# Fitting a nanobody to the helices and strands of an EthD domain

How does a binder cover a greasy patch while also accommodating the polar groups beside it? That was the problem posed by this site on the EthD domain-containing protein from Exophiala mesophila, where methionines, valines and aromatic rings on helices and strands lay alongside a serine and acidic side chains.

The target sequence: MTANPGTIALHVLYPRDETSTFNLEYYLSTHMALAEKAWKEHGLLTYNVIEAPDPKSPYSIATFLTWEARGESGMDGVMAGFASELGKALAEDVPNFSNRTPAVVVGPVKASNSV

The starting binder, a 118-residue nanobody: EVQLVESGGGLVQPGGSLRLSCAASGYTVGDLVNGWYRQAPGKGREFVAAILQRGTTDYADSVKGRFTISRDNSKNTVYLQMNSLRAEDTAVYYCAAFDISRYAQFYWGQGTQVTVSS

Predicted starting complex, target first:
């Protein structure tokens, strides 16, 4: 696909502060594997996980996911994934790798380009 | 605390109509995605309809053209108008609110039974 204007971006950002903790090995090996299984059928396309190197960054870990836009709203896939049994299990898994609630930003991709 | 209370369910004949209401508290209707889901005995909960913050609506294919979701911000209430009801619409209907800014968290009501039977 050369362009995909029907794509939704979902950004999950884990806060950093003096008492925050994050188990990256568990997150990558267990949590994200479950996320792939839970969300592939609902339109998950790609994800990237970054660890922010600057200790003053307000977020320690960020995961950037893209989804196929579904339905008239574009949001059907994301909503179905989060409402599913496995999607609920993903939300309940967060305390196993993080002691902070992530911030979420979601919306239609308005532009994508390669330079 | 977000709370959602459904009403308006009942027994109706095929081809009939019902209007479900969902009284919301703990948030302002329009600030979250609001929706309706349903669950038939022995089946998983399935999407029925949603209304997004800006008013865009979305429907499952099985109800499109027959069901209409709406909201009344002054009463903090979400509605589902169900027309041309069929036996396969029989289910417990749940009002839902979806808060994307918090883990994409869903809030659920207790459900209201809709039975379509002769």
């Amino acid at each position: 696909m050369t362009a995909n204007p029907g794509t939704i971006a979902l950004h999950v950002l884990y806060p950093r502060d003096e008492t925050s903790t994050f188990n990256l090995e568990y997150y990558l090996s267990t949590h994200m594997a479950l996320a792939e299984k839970a969300w592939k059928e609902h339109g998950l396309l790609t994800y990237n996980v970054i660890e922010a190197p600057d200790p003053k960054s307000p977020y320690s870990i960020a995961t950037f996911l893209t989804w196929e836009a579904r339905g008239e709203s574009g949001m059907d896939g994301v909503m179905a994934g989060f409402a599913s049994e496995l999607g609920k299990a993903l939300a309940e898994d967060v305390p196993n790798f993080s002691n902070r609630t992530p911030a979420v930003v979601v919306g239609p991709v308005k532009a994508s380009n390669s330079v | 605390e977000v709370q959602l209370v459904e009403s308006g369910g009942g027994l109706v004949q095929p081809g009939g109509s019902l209007r479900l209401s969902c009284a919301a508290s703990g948030y302002t209707v329009g600030d979250l995605v609001n929706g309706w889901y349903r669950q038939a005995p022995g089946k998983g909960r399935e999407f029925v309809a949603a209304i997004l913050q800006r008013g865009t609506t979305d429907y499952a294919d099985s109800v499109k053209g027959r069901f209409t979701i709406s909201r009344d911000n002054s009463k903090n209430t979400v509605y589902l108008q169900m027309n041309s009801l069929r036996a396969e619409d029989t289910a417990v209907y749940y009002c839902a609110a979806f808060d994307i800014s918090r883990y994409a968290q869903f809030y659920w009501g207790q459900g209201t039974q809709v039975t379509v039977s002769s």

Numbering runs sequentially along each chain and does not follow an antibody scheme. All structures and binding changes here came from a computational model, and none was measured. Each round mutated the best design so far, called the template.

## CDR2 and the polar loop

Round 1 made L52→A in the binder's CDR2 and produced a poorer predicted binder. The leucine had rested against S73, in a target loop. With alanine, the nanobody could not be placed with confidence, suggesting that a methyl group was too short to supply that packing.

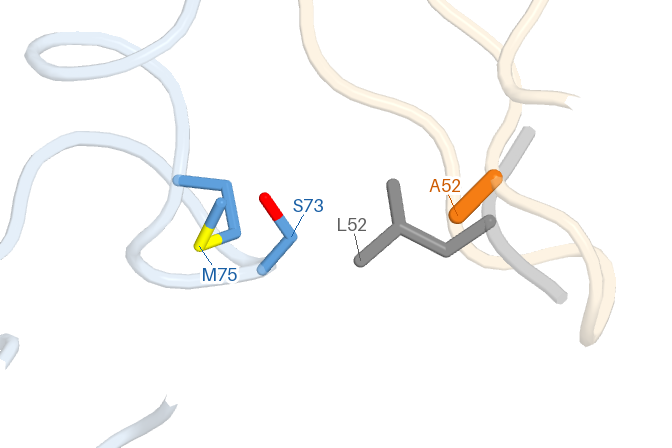
L52→A beside target S73 and M75, with the old side chain in gray, the new one in orange and target residues in blue. Only one of the repeated predictions is pictured each time, with dashes for its possible hydrogen bonds; the text goes by what most predictions agree on, which may be fewer bonds.

In round 2, L52→M/D58→G was predicted to be damaging. Binder D58 had touched target G71 and S73 and hydrogen-bonded to the serine, despite lying near the target's acidic E72 and D76. Glycine removed that side chain while methionine reshaped the other contact with S73. No reliable pose emerged, and neither mutation could be blamed alone.

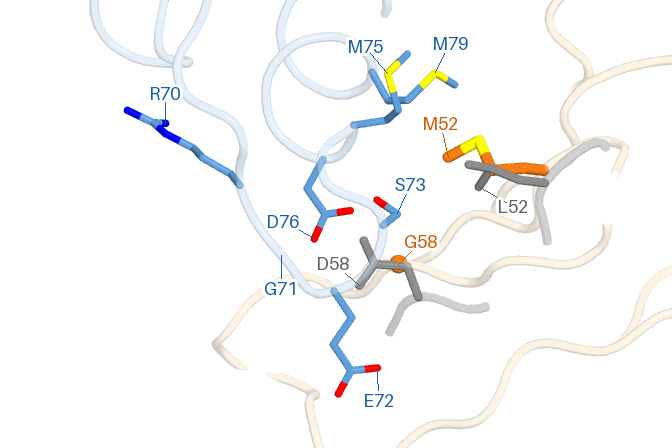
L52→M/D58→G with target G71, E72, S73 and D76.

L52→G, in round 3, also gave a poorer predicted binder. Nothing remained of the side chain that had met target S73, and the docking was uncertain. Lost packing was a plausible cause, perhaps compounded by glycine's flexible backbone.

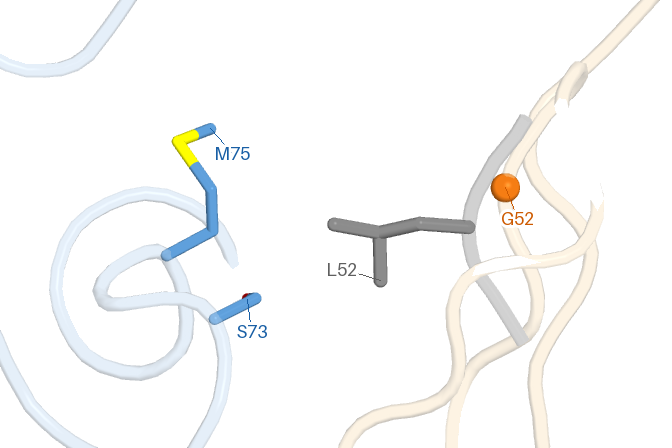
L52→G next to target S73 and M75.

## CDR3 and CDR1 on the nonpolar patch

Round 4 introduced F98→D in CDR3, which was predicted to be damaging. The ring had lain against the target's helical M79 and F82, whereas the aspartate variant had no dependable placement. Burying a carboxylate there would probably strip away its water without offering a polar partner in return.

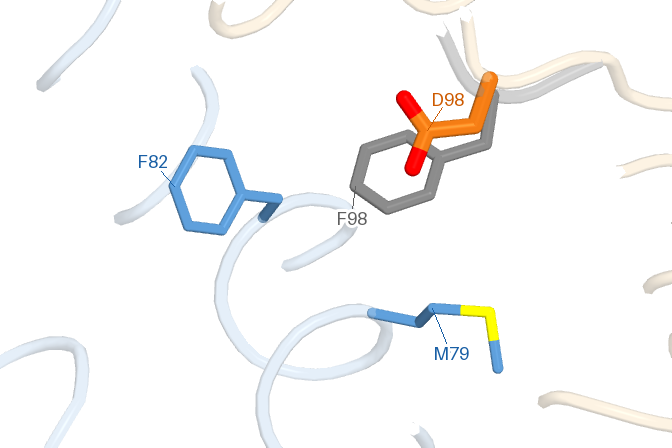
F98→D near target M79 and F82, with the variant laid onto the earlier design's pose.

The CDR1 mutation V33→M was predicted to be tolerated in round 5. Valine had only grazed target M79. Methionine reached target M75, and binder F98 picked up target V78, but these contacts brought no clear benefit and the template kept valine.

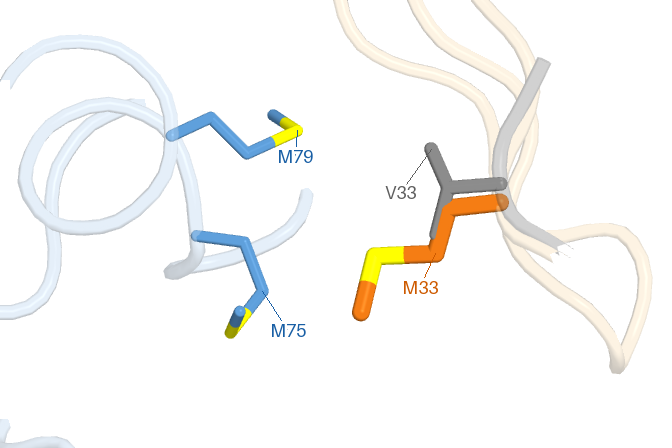
V33→M with target M75 and M79.

Round 6 paired Y103→T/A104→I in CDR3 and left predicted binding about the same. Binder position 103 exchanged target V94 and P102 for T101. At binder position 104, alanine had touched target F82, while isoleucine also reached target L10 and V104. Binder F98 again gained target V78. The larger isoleucine may have offset the missing ring, though neither mutation was tested alone. The pair was not kept.

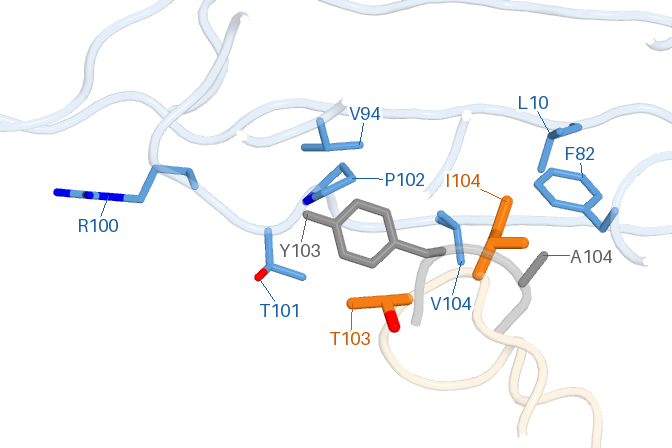
Y103→T/A104→I among target L10, F82, V94, T101, P102 and V104.

## CDR2 beside the target's serine

With L52→R, round 7 yielded a poorer predicted binder. Leucine's contact with target S73 gave way to an unresolved binding arrangement. Arginine has ample length, so size alone seemed insufficient here, and its charge or shape may have fitted badly.

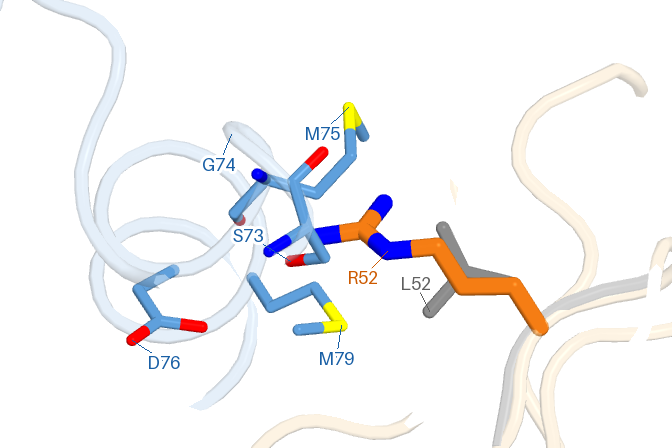
L52→R laid onto the earlier design's pose, near target S73, M75, D76 and M79.

## CDR3 across the helices and strands

Round 8 tried F106→V in the binder's CDR3, and it was predicted to be advantageous. Phenylalanine had spanned target M79, F82 and A83, while valine touched only F82. Elsewhere, however, binder F98 gained target A83 and binder Y103 gained target L90. The smaller side chain may have let the rest of the loop settle more closely against the target. This variant became the template.

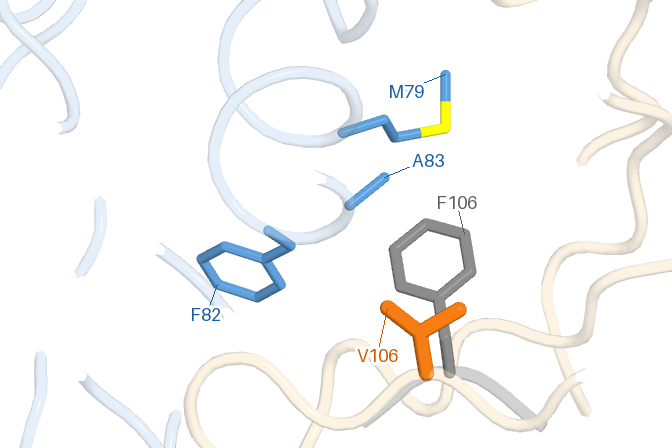
Binder F106→V facing target M79, F82 and A83.

Y103→S made a poorer predicted binder in round 9. In the new template, the tyrosine nestled among target V12, H31, W39, L90, V94 and P102 and hydrogen-bonded to H31. Serine merely brushed target T101 and P102. Although binder I100 gained target F82, that apparently could not make up for vacating a largely hydrophobic pocket.

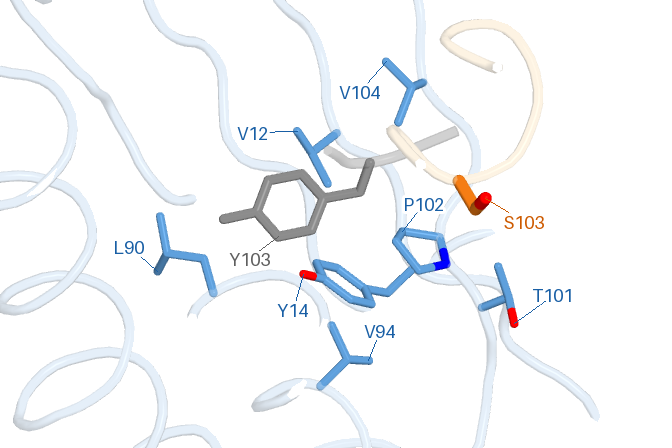
Y103→S with target V12, L90, V94, T101 and P102.

In round 10, Y103→D was predicted to be severely damaging. The ring that had filled the pocket and bonded to target H31 was gone, and no trustworthy pose remained. Aspartate probably added the cost of a charge near nonpolar groups to the loss of packing.

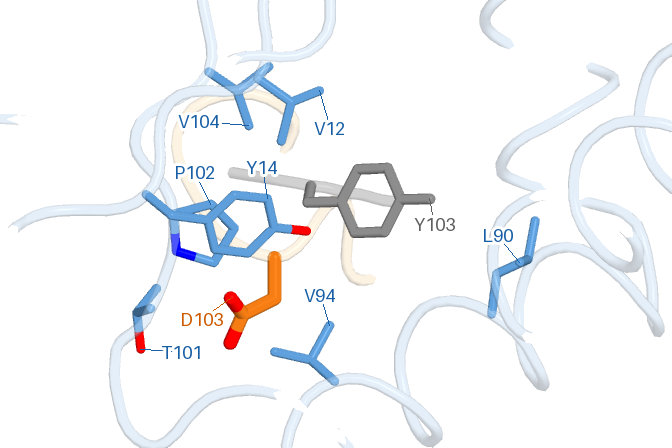
Y103→D beside target V12, L90, V94 and P102.

Round 11's S101→D was predicted to be tolerated and was not carried forward. Binder S101 had formed a backbone-to-backbone hydrogen bond with V104 on a target strand. Aspartate only skimmed target P102, A103 and V104, suggesting that neither the serine nor that bond was essential.

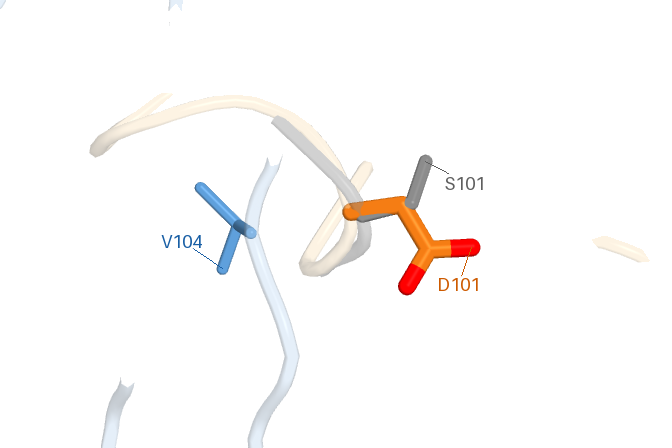
S101→D alongside target V104.

Round 12 combined I100→L/S101→T and gave a far better predicted binder. Isoleucine had contacted target V106, and leucine kept that contact while adding target F82. Threonine lightly touched target V104 in place of serine's backbone bond. Binder V33 also came to rest on target M79, and binder D58 on target D76.

Leucine branches farther from the backbone than isoleucine, which may have helped it bridge strand and helix. Because the mutations arrived together, neither could take sole credit. Both entered the template.

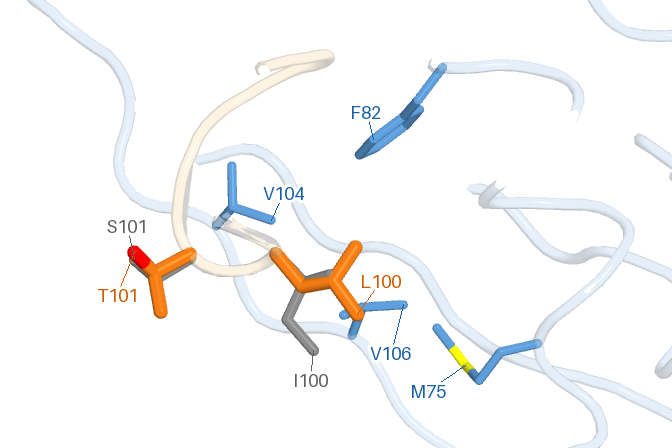
I100→L/S101→T with target F82, V104 and V106.

Round 13 restored the binder's original ring with V106→F, and the result was a much poorer predicted binder. Where valine had met only target F82, phenylalanine again covered M79 and A83 too. But binder F98 lost target A83, and binder L100 lost target F82. Together with round 8, this suggested that the ring made its own contacts at its neighbors' expense.

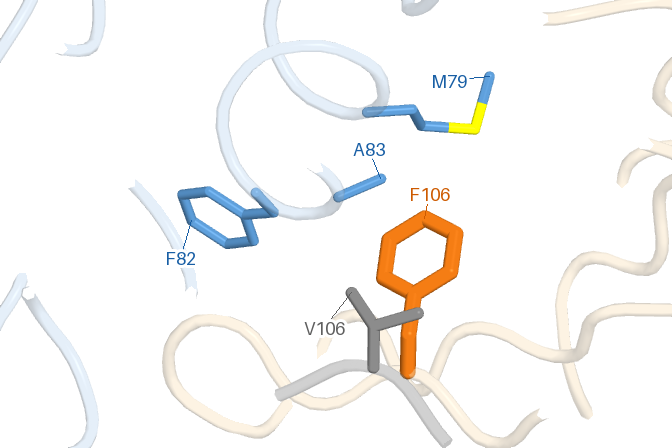
Binder V106→F against target M79, F82 and A83.

Y103→R was predicted to be highly damaging in round 14. Arginine lay against target T101, giving up tyrosine's pocket contacts and its bond to target H31. Binder D58 lost its packing on target D76, while the binder's framework K64 gained a salt bridge to target E72. Like aspartate, arginine seemed ill suited to a nonpolar recess.

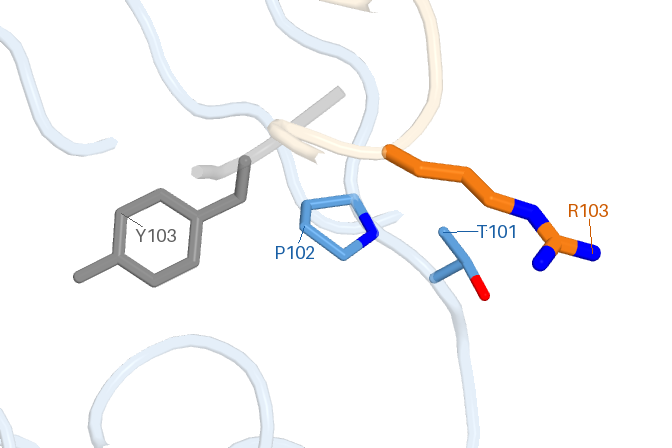
Y103→R near target T101 and P102, with the old binder laid onto the new pose.

In round 15, Y103→V was predicted to be tolerated. Valine lacked the hydrogen bond to target H31 and the reach to L90, V94 and P102, but it kept target V12 and W39 and added target V104. Binder R102 also gained target T101. Hydrophobic contact in the pocket therefore seemed to matter more than the ring or its hydroxyl. The template retained tyrosine.

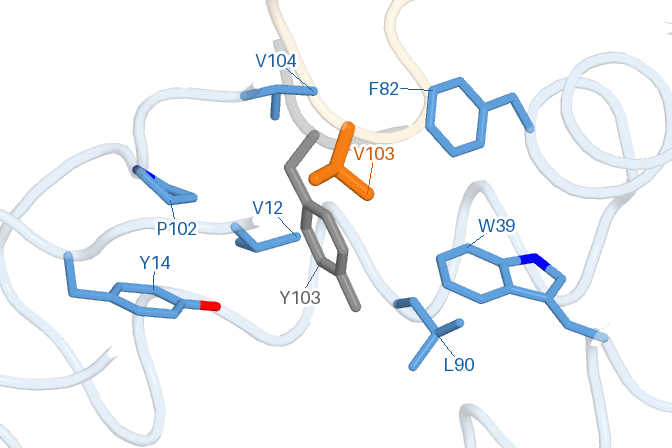
Y103→V among target V12, W39, L90, P102 and V104.

## CDR2 where loop meets helix

Round 16 made D58→Y, producing a far poorer predicted binder. In this template, the aspartate hydrogen-bonded to the backbone of target E72 and S73 and to the serine's side chain. Tyrosine still touched both residues but made none of those bonds and no longer met target D76. Binder L52 and T56 also lost hold of target S73.

Removing a negative charge near target D76 did not compensate, and neither did the salt bridge gained between binder K64 and target E72. The small carboxylate's hydrogen bonds probably held CDR2 against the loop.

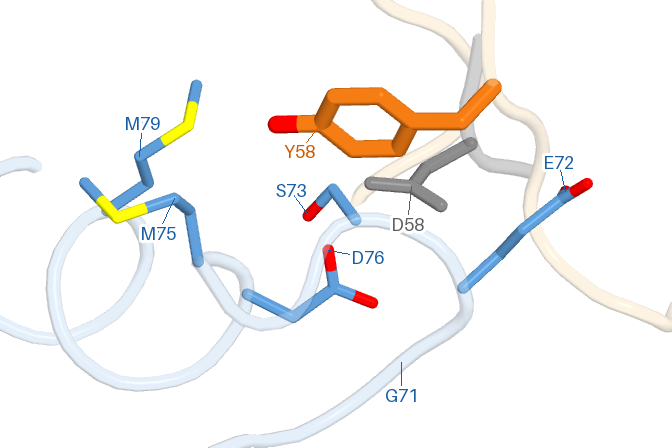
D58→Y with target E72, S73 and D76.

L52→F, in round 17, was predicted to be advantageous and was kept. Leucine by then contacted target S73 and M75, and phenylalanine preserved both while extending to M79. Aromatic rings pack well against methionine's polarizable sulfur, a plausible reason for the gain.

Binder T56 lost target S73, and binder D58 gave up its bond to that serine's backbone and its packing on target D76. Binder K64 formed its salt bridge with target E72, although rounds 14 and 16 had shown that this bridge alone guaranteed nothing.

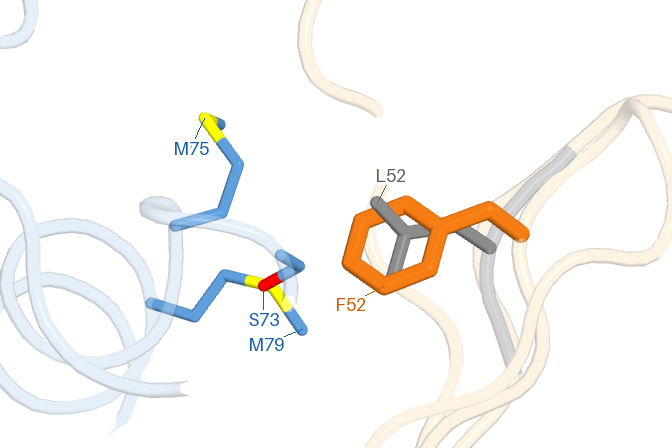
L52→F beside target S73, M75 and M79.

## What the target asked of a binder

The best design carried L52→F/I100→L/S101→T/F106→V. It was a far better predicted binder than the starting nanobody, with a confidently modelled interface.

Its sequence: EVQLVESGGGLVQPGGSLRLSCAASGYTVGDLVNGWYRQAPGKGREFVAAIFQRGTTDYADSVKGRFTISRDNSKNTVYLQMNSLRAEDTAVYYCAAFDLTRYAQVYWGQGTQVTVSS

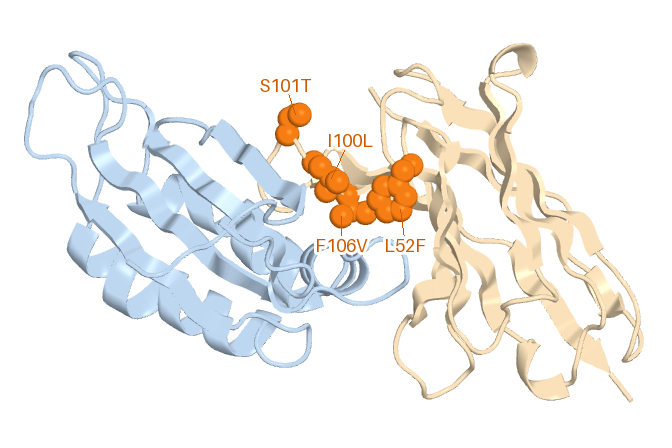
The final complex, with the target in pale blue, the binder in pale orange and side chains that differ from the start as orange spheres.

The predictions favored a fitted hydrophobic surface over target M75, M79, F82 and A83, built around binder F52, F98 and L100, the last tested only together with T101. Binder V33, A104 and the framework's Y37 and W108 completed that surface. At binder position 106, compact valine was preferred, apparently because it left room for its neighbors.

Binder position 103 called for a side chain able to pack against target V12 and W39, with tyrosine and valine performing similarly. At the target's E72–S73 loop, the predictions favored a hydrogen-bonding aspartate at binder position 58, even with other acids nearby.

On the binder, they argued against tiny residues or arginine at 52, tyrosine at 58, aspartate at 98, serine or either charge at 103, and a bulky ring at 106.